# Changing a nanobody against a DUF6922 domain-containing protein

Target, a bacterial DUF6922 domain-containing protein: MSAKLPLDLKRYFWDVDFKDLDLRTDAYFILKRIIDRGNTPALKWALSQYSADQIKELVLNSRDLSRKTANFWTKLFALDPKQVPCLVKPYSRIPFGVSPN

Starting nanobody, numbered sequentially along its chain: QVQLQESGGGLVQAGGSLRLSCATSTHLSDFFLVAWFRQAPGKEREFVAVLFWGNGSTDYANSVKNRFTISRDNAKNTVYLQMNSLKPEDTAVYYCAAVSLDNLNLDDDDYLNWGQGTQVTVSS

Here is the predicted structure of the unmutated complex.
Amino acid sequence: MSAKLPLDLKRYFWDVDFKDLDLRTDAYFILKRIIDRGNTPALKWALSQYSADQIKELVLNSRDLSRKTANFWTKLFALDPKQVPCLVKPYSRIPFGVSPN
Amino acid sequence: QVQLQESGGGLVQAGGSLRLSCATSTHLSDFFLVAWFRQAPGKEREFVAVLFWGNGSTDYANSVKNRFTISRDNAKNTVYLQMNSLKPEDTAVYYCAAVSLDNLNLDDDDYLNWGQGTQVTVSS
């Protein structure tokens, strides 16, 4: 038996058949899409469904997050940016709390 | 604009305990997560602990794991950091931060609402 996503999230999954997504078996795909592209309600939903460990694992293993998303979670969890695939060159490491201005 | 206020810092001997509080003028349920960071003189600010508001999931830096506990009190709109078995290397200014609901911009400064910090000093 598979668990289903709220219909409100359909807009984020334009490239697959939304009704076929499963909360458990497709967890990384769902989490990746929502933390990278979701609005406030979507992100709130994702953070209610998935753990900090799942986000950390996603960041350490995914090559398909935007640089901004990867950088935020890397700084939050104090991960080594050299071990985060989406931050490997040409991106430079930006220390947490440093303002560009 | 959301204001976060840390309290509970102070001077303590090694092996001692302190509890930090982070309170806000708004409901903490308006944020996705609350985190604690610390910054020792001459060092970069570093992650200490995080609590995800929705499911209560927590995570800790390895250096504080099993000694520090992050928790919440929804009725008091407050997040706590219980610090046990304190060491001189825990000496730092401790900041709480929350991820804002106002804007899902993924720049690191746009997400975070920072407190002003509270000093923790652990003497040997």
């Amino acid at each position: 038996m598979s668990a289903k996503l709220p219909l409100d999230l359909k807009r984020y999954f334009w490239d697959v058949d939304f009704k076929d997504l499963d909360l458990r078996t497709d967890a990384y795909f769902i989490l990746k899409r929502i933390i990278d592209r979701g609005n406030t309600p979507a992100l709130k939903w994702a953070l209610s469904q998935y753990s900090a460990d799942q986000i950390k694992e996603l960041v350490l293993n995914s090559r398909d997050l935007s640089r901004k998303t990867a950088n935020f979670w890397t700084k939050l969890f104090a991960l080594d940016p050299k071990q985060v695939p989406c931050l490997v060159k040409p991106y430079s490491r930006i220390p947490f709390g440093v303002s560009p201005n | 604009q959301v204001q976060l206020q840390e309290s509970g810092g102070g001077l303590v001997q090694a092996g001692g305990s302190l509890r930090l509080s982070c309170a806000t003028s708004t409901h903490l349920s308006d944020f996705f997560l609350v985190a604690w960071f610390r910054q020792a003189p001459g060092k970069e600010r570093e992650f200490v602990a995080v609590l995800f508001w929705g499911n209560g999931s927590t995570d800790y830096a390895n250096s504080v794991k099993n000694r520090f506990t992050i928790s919440r009190d929804n009725a008091k709109n407050t997040v706590y950091l219980q610090m046990n078995s304190l060491k001189p290397e825990d000496t730092a200014v401790y900041y709480c931060a929350a991820v804002s609901l106002d804007n899902l911009n993924l720049d690191d400064d746009d997400y975070l609402n920072w407190g002003q910090g509270t000093q923790v000093t652990v003497s040997s």

All structures and outcomes here are computed predictions, not measurements.

## Trial 1: G54F

Q: Binder G54, in CDR2, grazes target S48. What does phenylalanine do there?

A: Predicted binding is weaker, and the change is dropped. The model cannot place the binder reliably, perhaps because the rigid ring fits poorly here.

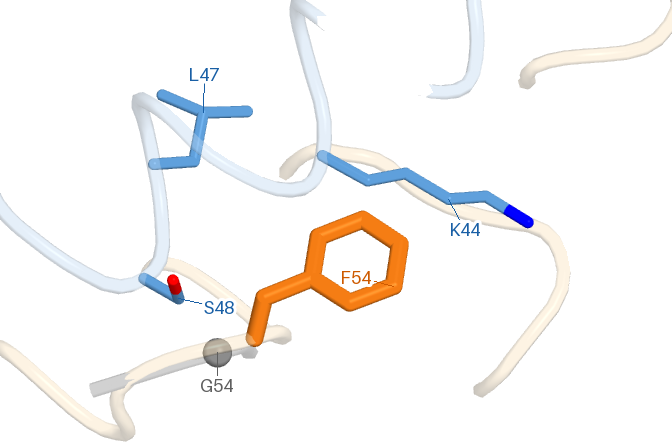
G54F near target K44, L47 and S48, with the old side chain gray, the new orange and target residues blue. These views use one predicted model apiece and draw its polar contacts as dashes; the text goes by what most predictions agree on, which may be fewer bonds.

## Trial 2: F32Y

Q: Binder F32, in CDR1, rests against target L43 and L47. Does adding a hydroxyl matter?

A: The change is predicted to be tolerated, without gain, and is not kept. Y32 loses those contacts, but binder F31 reaches target T40 and K44, and binder L101 moves from T40 to L43, possibly compensating.

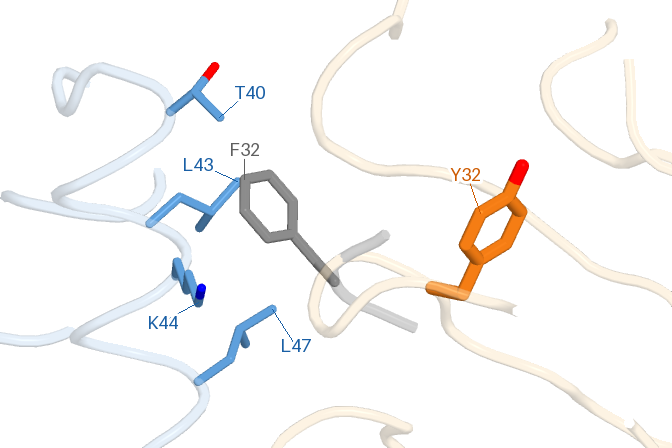
F32Y with target T40, L43, K44 and L47.

## Trial 3: L33P and L106A

Q: Binder L33 (CDR1) touches target W73 and L76, and binder L106 (CDR3) touches target K68 and T69. What if both shrink?

A: Predicted binding is about the same, so neither change stays. P33 holds only L76, A106 has no lasting contact, and binder D107 loses its salt bridge to target K68. Binder L101 replaces F32 against target L47, but the contacts do not explain why the losses cost so little.

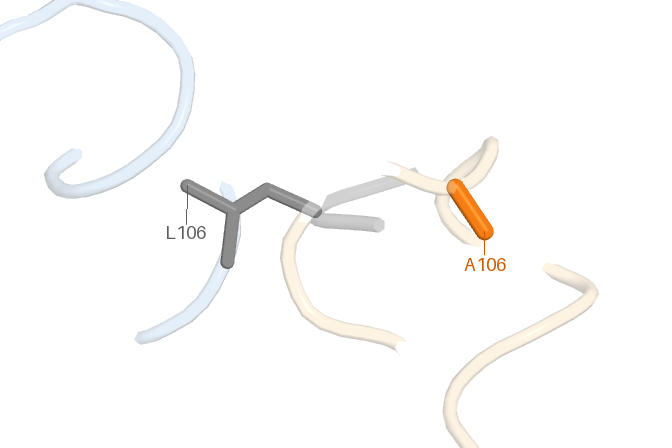
L106A, with the old binder overlaid on the new pose.

## Trial 4: F31D and A35S

Q: In CDR1, binder F31 has no consistent partner and A35 brushes target L76. How do polar replacements fare?

A: Predicted binding is stronger, and both are carried forward. D31 lightly touches target K44, while S35 still brushes L76. The pose shifts: binder F37 meets target A78, and binder D109's backbone hydrogen-bonds to target K75. An acid near lysine may help, but neither change is isolated.

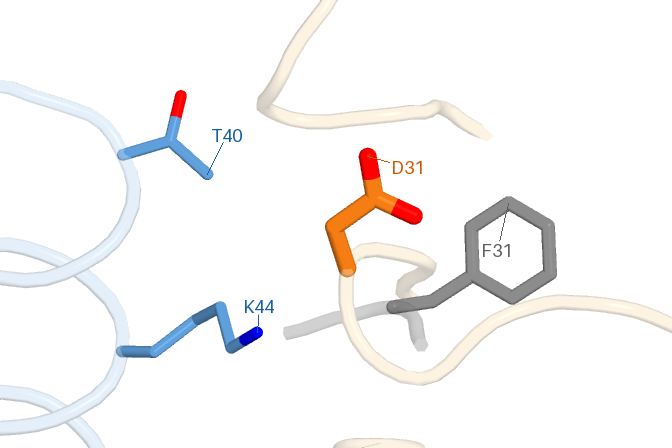
F31D with target T40 and K44.

## Trial 5: L106F

Q: Binder L106 now lies against target K68 and F72. What does an aromatic ring bring?

A: The predicted effect is neutral, and leucine stays. F106 touches only K68, so its extra bulk apparently finds no additional surface.

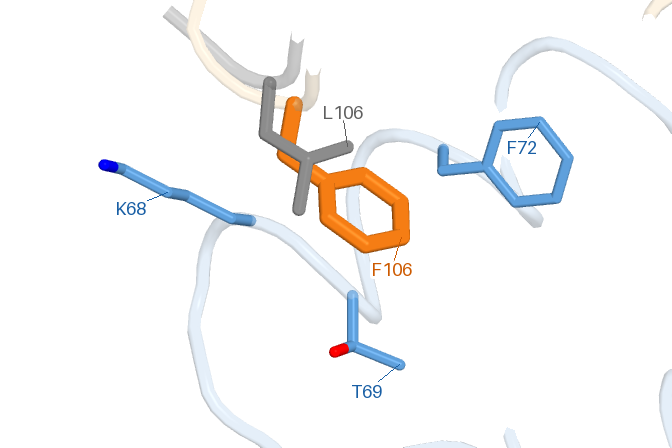
L106F with target K68, T69 and F72.

## Trial 6: F52I and N55L

Q: In CDR2, binder F52 contacts target L47, and binder N55 contacts target S48. How do aliphatic replacements compare?

A: The pair is predicted to be tolerated but is not adopted. Each keeps its partner, suggesting that other side chains can supply these contacts.

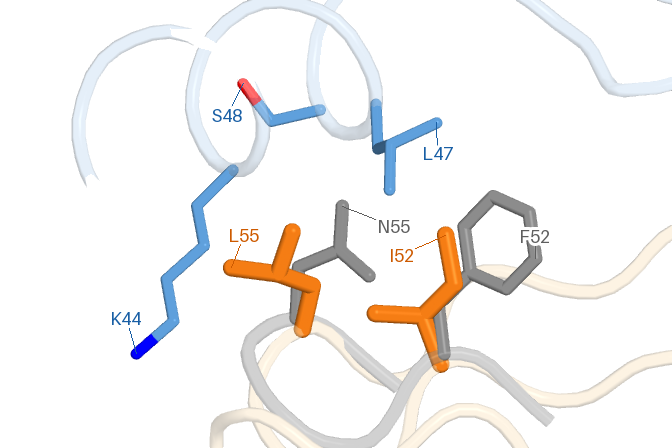
F52I and N55L with target K44, L47 and S48.

## Trial 7: N55D and Y111L

Q: Binder N55 meets target S48, while binder Y111 (CDR3) spans target N71, F72 and K75. What follows from charging one and shortening the other?

A: Predicted binding is far weaker, and both are discarded. No dependable pose emerges. Leucine may cover less than tyrosine's broad ring, and aspartate may be costly to bury; either could be responsible.

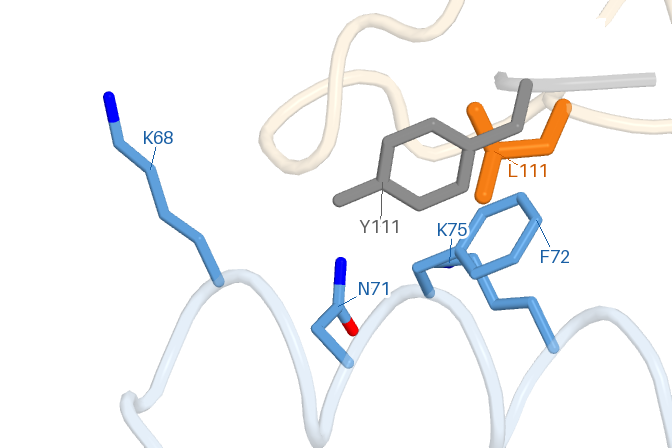
Y111L with target K68, N71, F72 and K75.

## Trial 8: D30R and D108R

Q: Binder D30 (CDR1) forms a salt bridge with target K44, and binder D108 (CDR3) has no regular partner. What does reversing both charges do?

A: Predicted binding hardly changes, and the aspartates remain. Neither arginine engages the target. Binder D31 takes over the K44 salt bridge, which may cushion the loss.

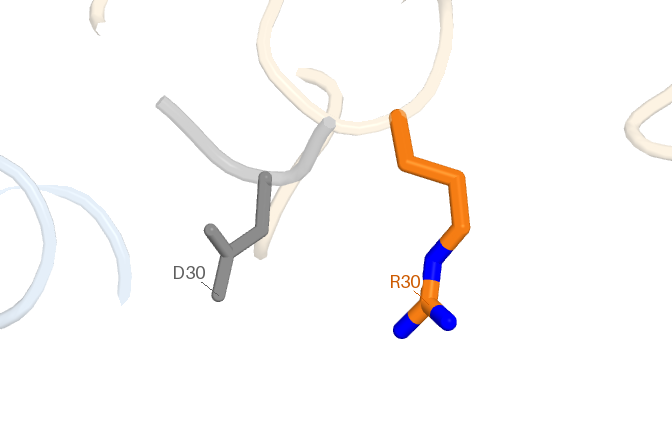
D30R, with the old binder overlaid on the new pose.

## Trial 9: L33V and L101H

Q: Binder L33 touches target W73 and L76, and the backbone of binder L101 (CDR3) hydrogen-bonds to target T40. How do valine and histidine perform?

A: Together they are predicted to be damaging and are dropped. The pose becomes uncertain. Since a smaller residue at 33 is tolerated in trial 3, the polar histidine is a plausible but unproven cause.

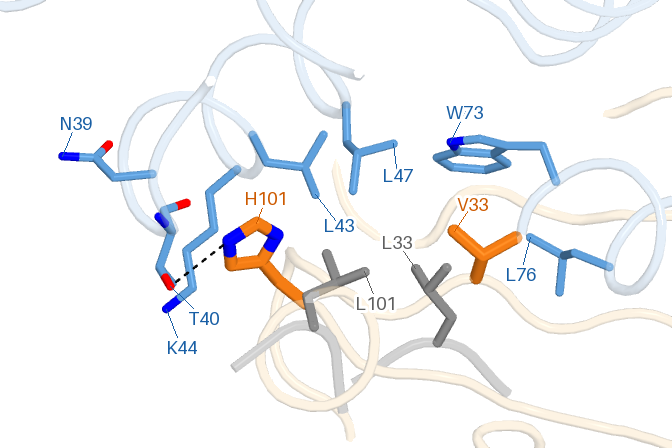
L101H and L33V with target N39, T40, L43, K44, L47, W73 and L76.

## Trial 10: F52W and L101T

Q: Binder F52 sits against target L47, and binder L101 bonds through its backbone to target T40. What if the first grows and the second shrinks?

A: The predicted effect is negative, so neither is retained. The binder's placement is unreliable. Tryptophan may crowd the site, or position 101 may need a nonpolar side chain, which would also fit trial 9.

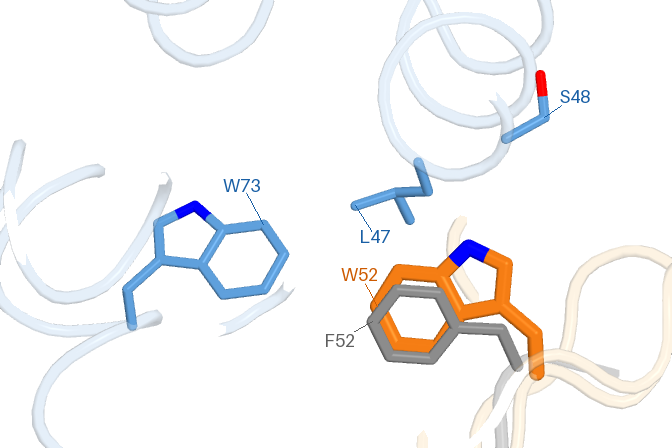
F52W overlaid on the earlier design's pose, with target L47, S48 and W73.

## Trial 11: S35F

Q: Binder S35 only skims target L76. What happens with a large hydrophobic residue?

A: Predicted binding is weaker, and serine stays. F35 presses against L76 and binder Y111 gains a hydrogen bond to target F72's backbone, but binder D109 loses its bond to target K75. The ring may nudge CDR3 out of position.

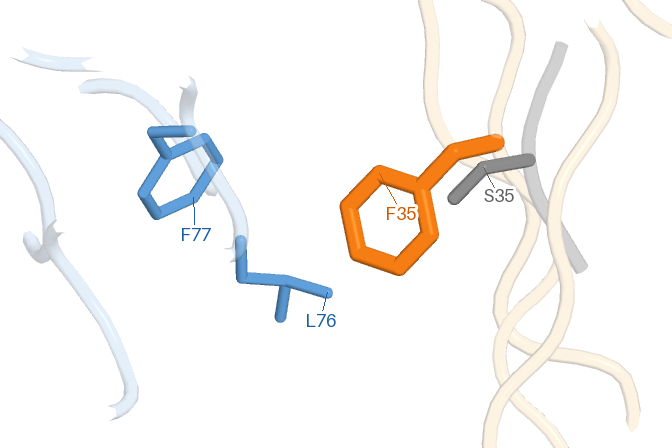
S35F with target L76 and F77.

## Trial 12: L33I and G54I

Q: Binder L33 contacts target W73 and L76, while G54 now has no stable contact. What does isoleucine do at both?

A: The pair is predicted to be advantageous and joins the best design so far. I33 keeps both partners, and I54 reaches target K44, L47 and S48. Binder D102 gains a salt bridge to K44, while L101 loses its bond to target T40. Isoleucine may fit at 54 where phenylalanine does not, although the two changes share the credit.

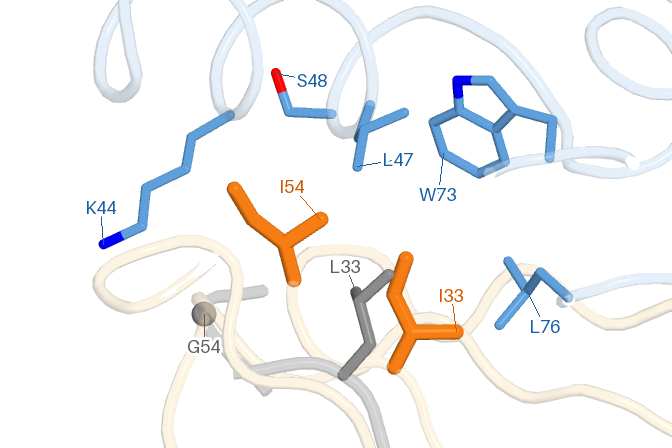
L33I and G54I with target K44, L47, S48, W73 and L76.

## Trial 13: T58W and D102Q

Q: Binder T58 (CDR2) grazes target A52, and binder D102 (CDR3) pairs with target K44. How do tryptophan and glutamine compare?

A: Predicted binding is weaker, and both are set aside. W58 finds no partner, and Q102 trades the salt bridge for contact with target T40. Binder F52 loses target I55, and binder S57 its bond to A52's backbone. Lost charge pairing and a disturbed CDR2 may both contribute.

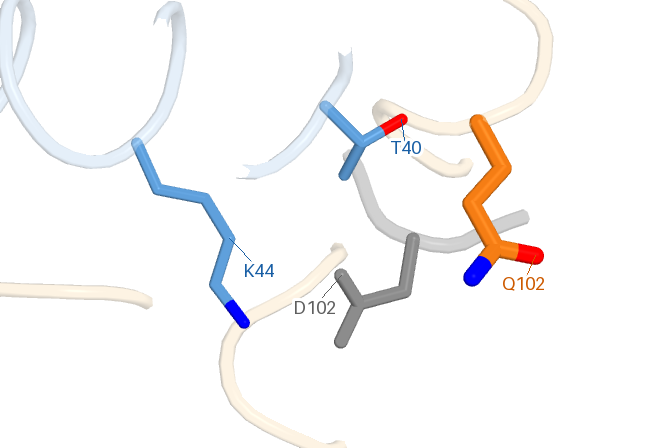
D102Q with target T40 and K44.

## Trial 14: L106F

Q: Binder L106 still touches target K68 and F72. How does phenylalanine fare with I33 and I54 present?

A: This time the predicted effect is negative, and leucine remains. F106 keeps both partners and binder S57 gains target S51, so the contacts leave the decline unexplained.

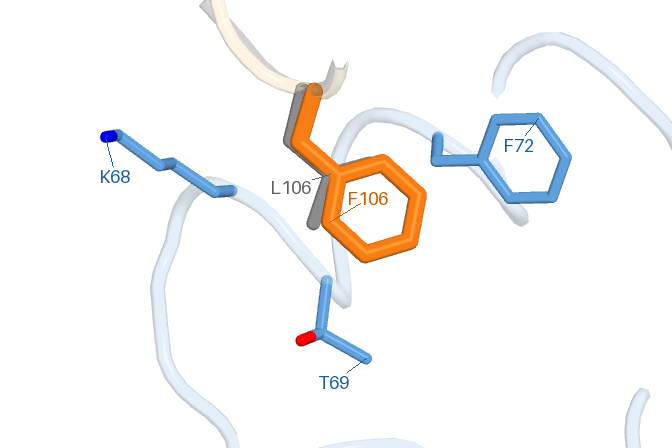
L106F with target K68, T69 and F72.

## Trial 15: D59S

Q: Binder D59 (CDR2) forms a salt bridge with target K56 but lies near the like-charged target D53. What does serine do?

A: Predicted binding is stronger, and the change is kept. S59 hydrogen-bonds to both D53 and K56 and touches target A52, while binder Y60's backbone also bonds to K56. A neutral hydroxyl can serve both charges, and removing the repulsion probably helps offset the lost salt bridge.

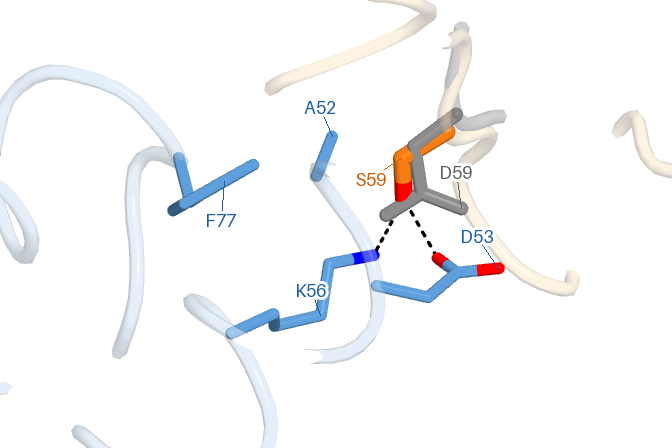
D59S with target A52, D53, K56 and F77.

## Trial 16: D102N and L106F

Q: Binder D102 pairs with target K44, and binder L106 contacts target K68 and F72. What results from an amide and a ring?

A: The combination is predicted to be damaging and is dropped. N102 only brushes target T40, binder D31 picks up the K44 salt bridge, and F106 keeps both partners. Because L106F alone is unfavorable in trial 14, the lost charge cannot be singled out.

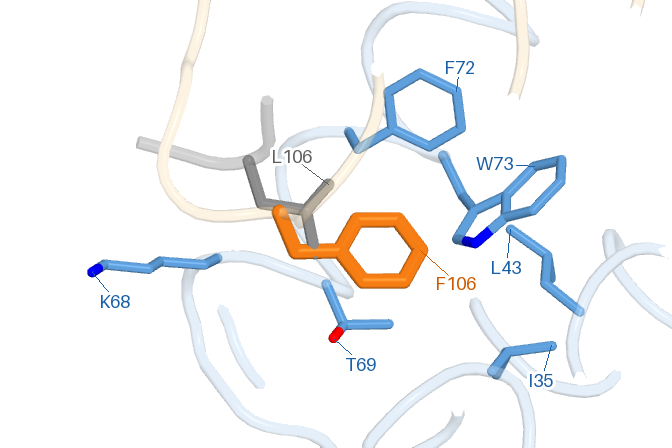
L106F with target I35, L43, K68, T69, F72 and W73.

## The overall best design

The design from trial 15 carries F31D, L33I, A35S, G54I and D59S. Its predicted binding is far stronger than the start's, with moderate confidence in the modelled interface.

Final sequence: QVQLQESGGGLVQAGGSLRLSCATSTHLSDDFIVSWFRQAPGKEREFVAVLFWINGSTSYANSVKNRFTISRDNAKNTVYLQMNSLKPEDTAVYYCAAVSLDNLNLDDDDYLNWGQGTQVTVSS

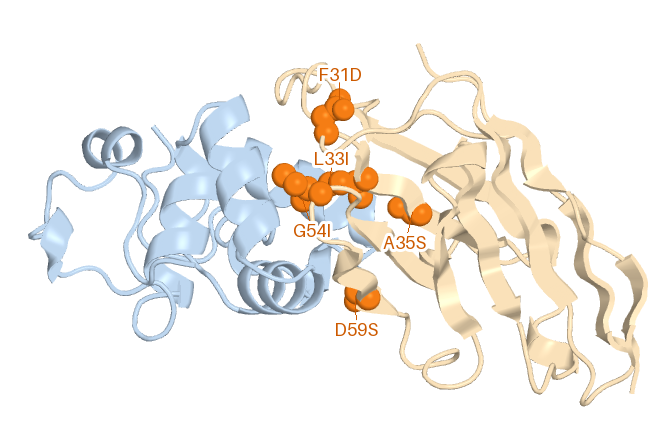
The final complex, with the target pale blue, the binder pale orange and changed side chains as orange spheres.

## What this target wants

The predictions favor nonpolar cover for the target's hydrophobic helical face. Binder I33 covers W73 and L76; F52 and I54 meet L47; L101 meets L43; and framework F37 and F47 lie against the F77–A78 stretch. Binder V99, L104, L106 and Y111 surround target F72.

Around this core, they favor binder acids facing target lysines: D102 with K44, D107 with K68 and D109 with K75. Beside the target's mixed D53–K56 pair, neutral serine at binder position 59 is preferred to aspartate.

They argue against phenylalanine at binder positions 35 and 54, and show no benefit from it at 106. Polar replacements at 101, neutralizing D102, F52W, T58W, and N55D with Y111L also warrant caution, although that evidence comes only from paired changes.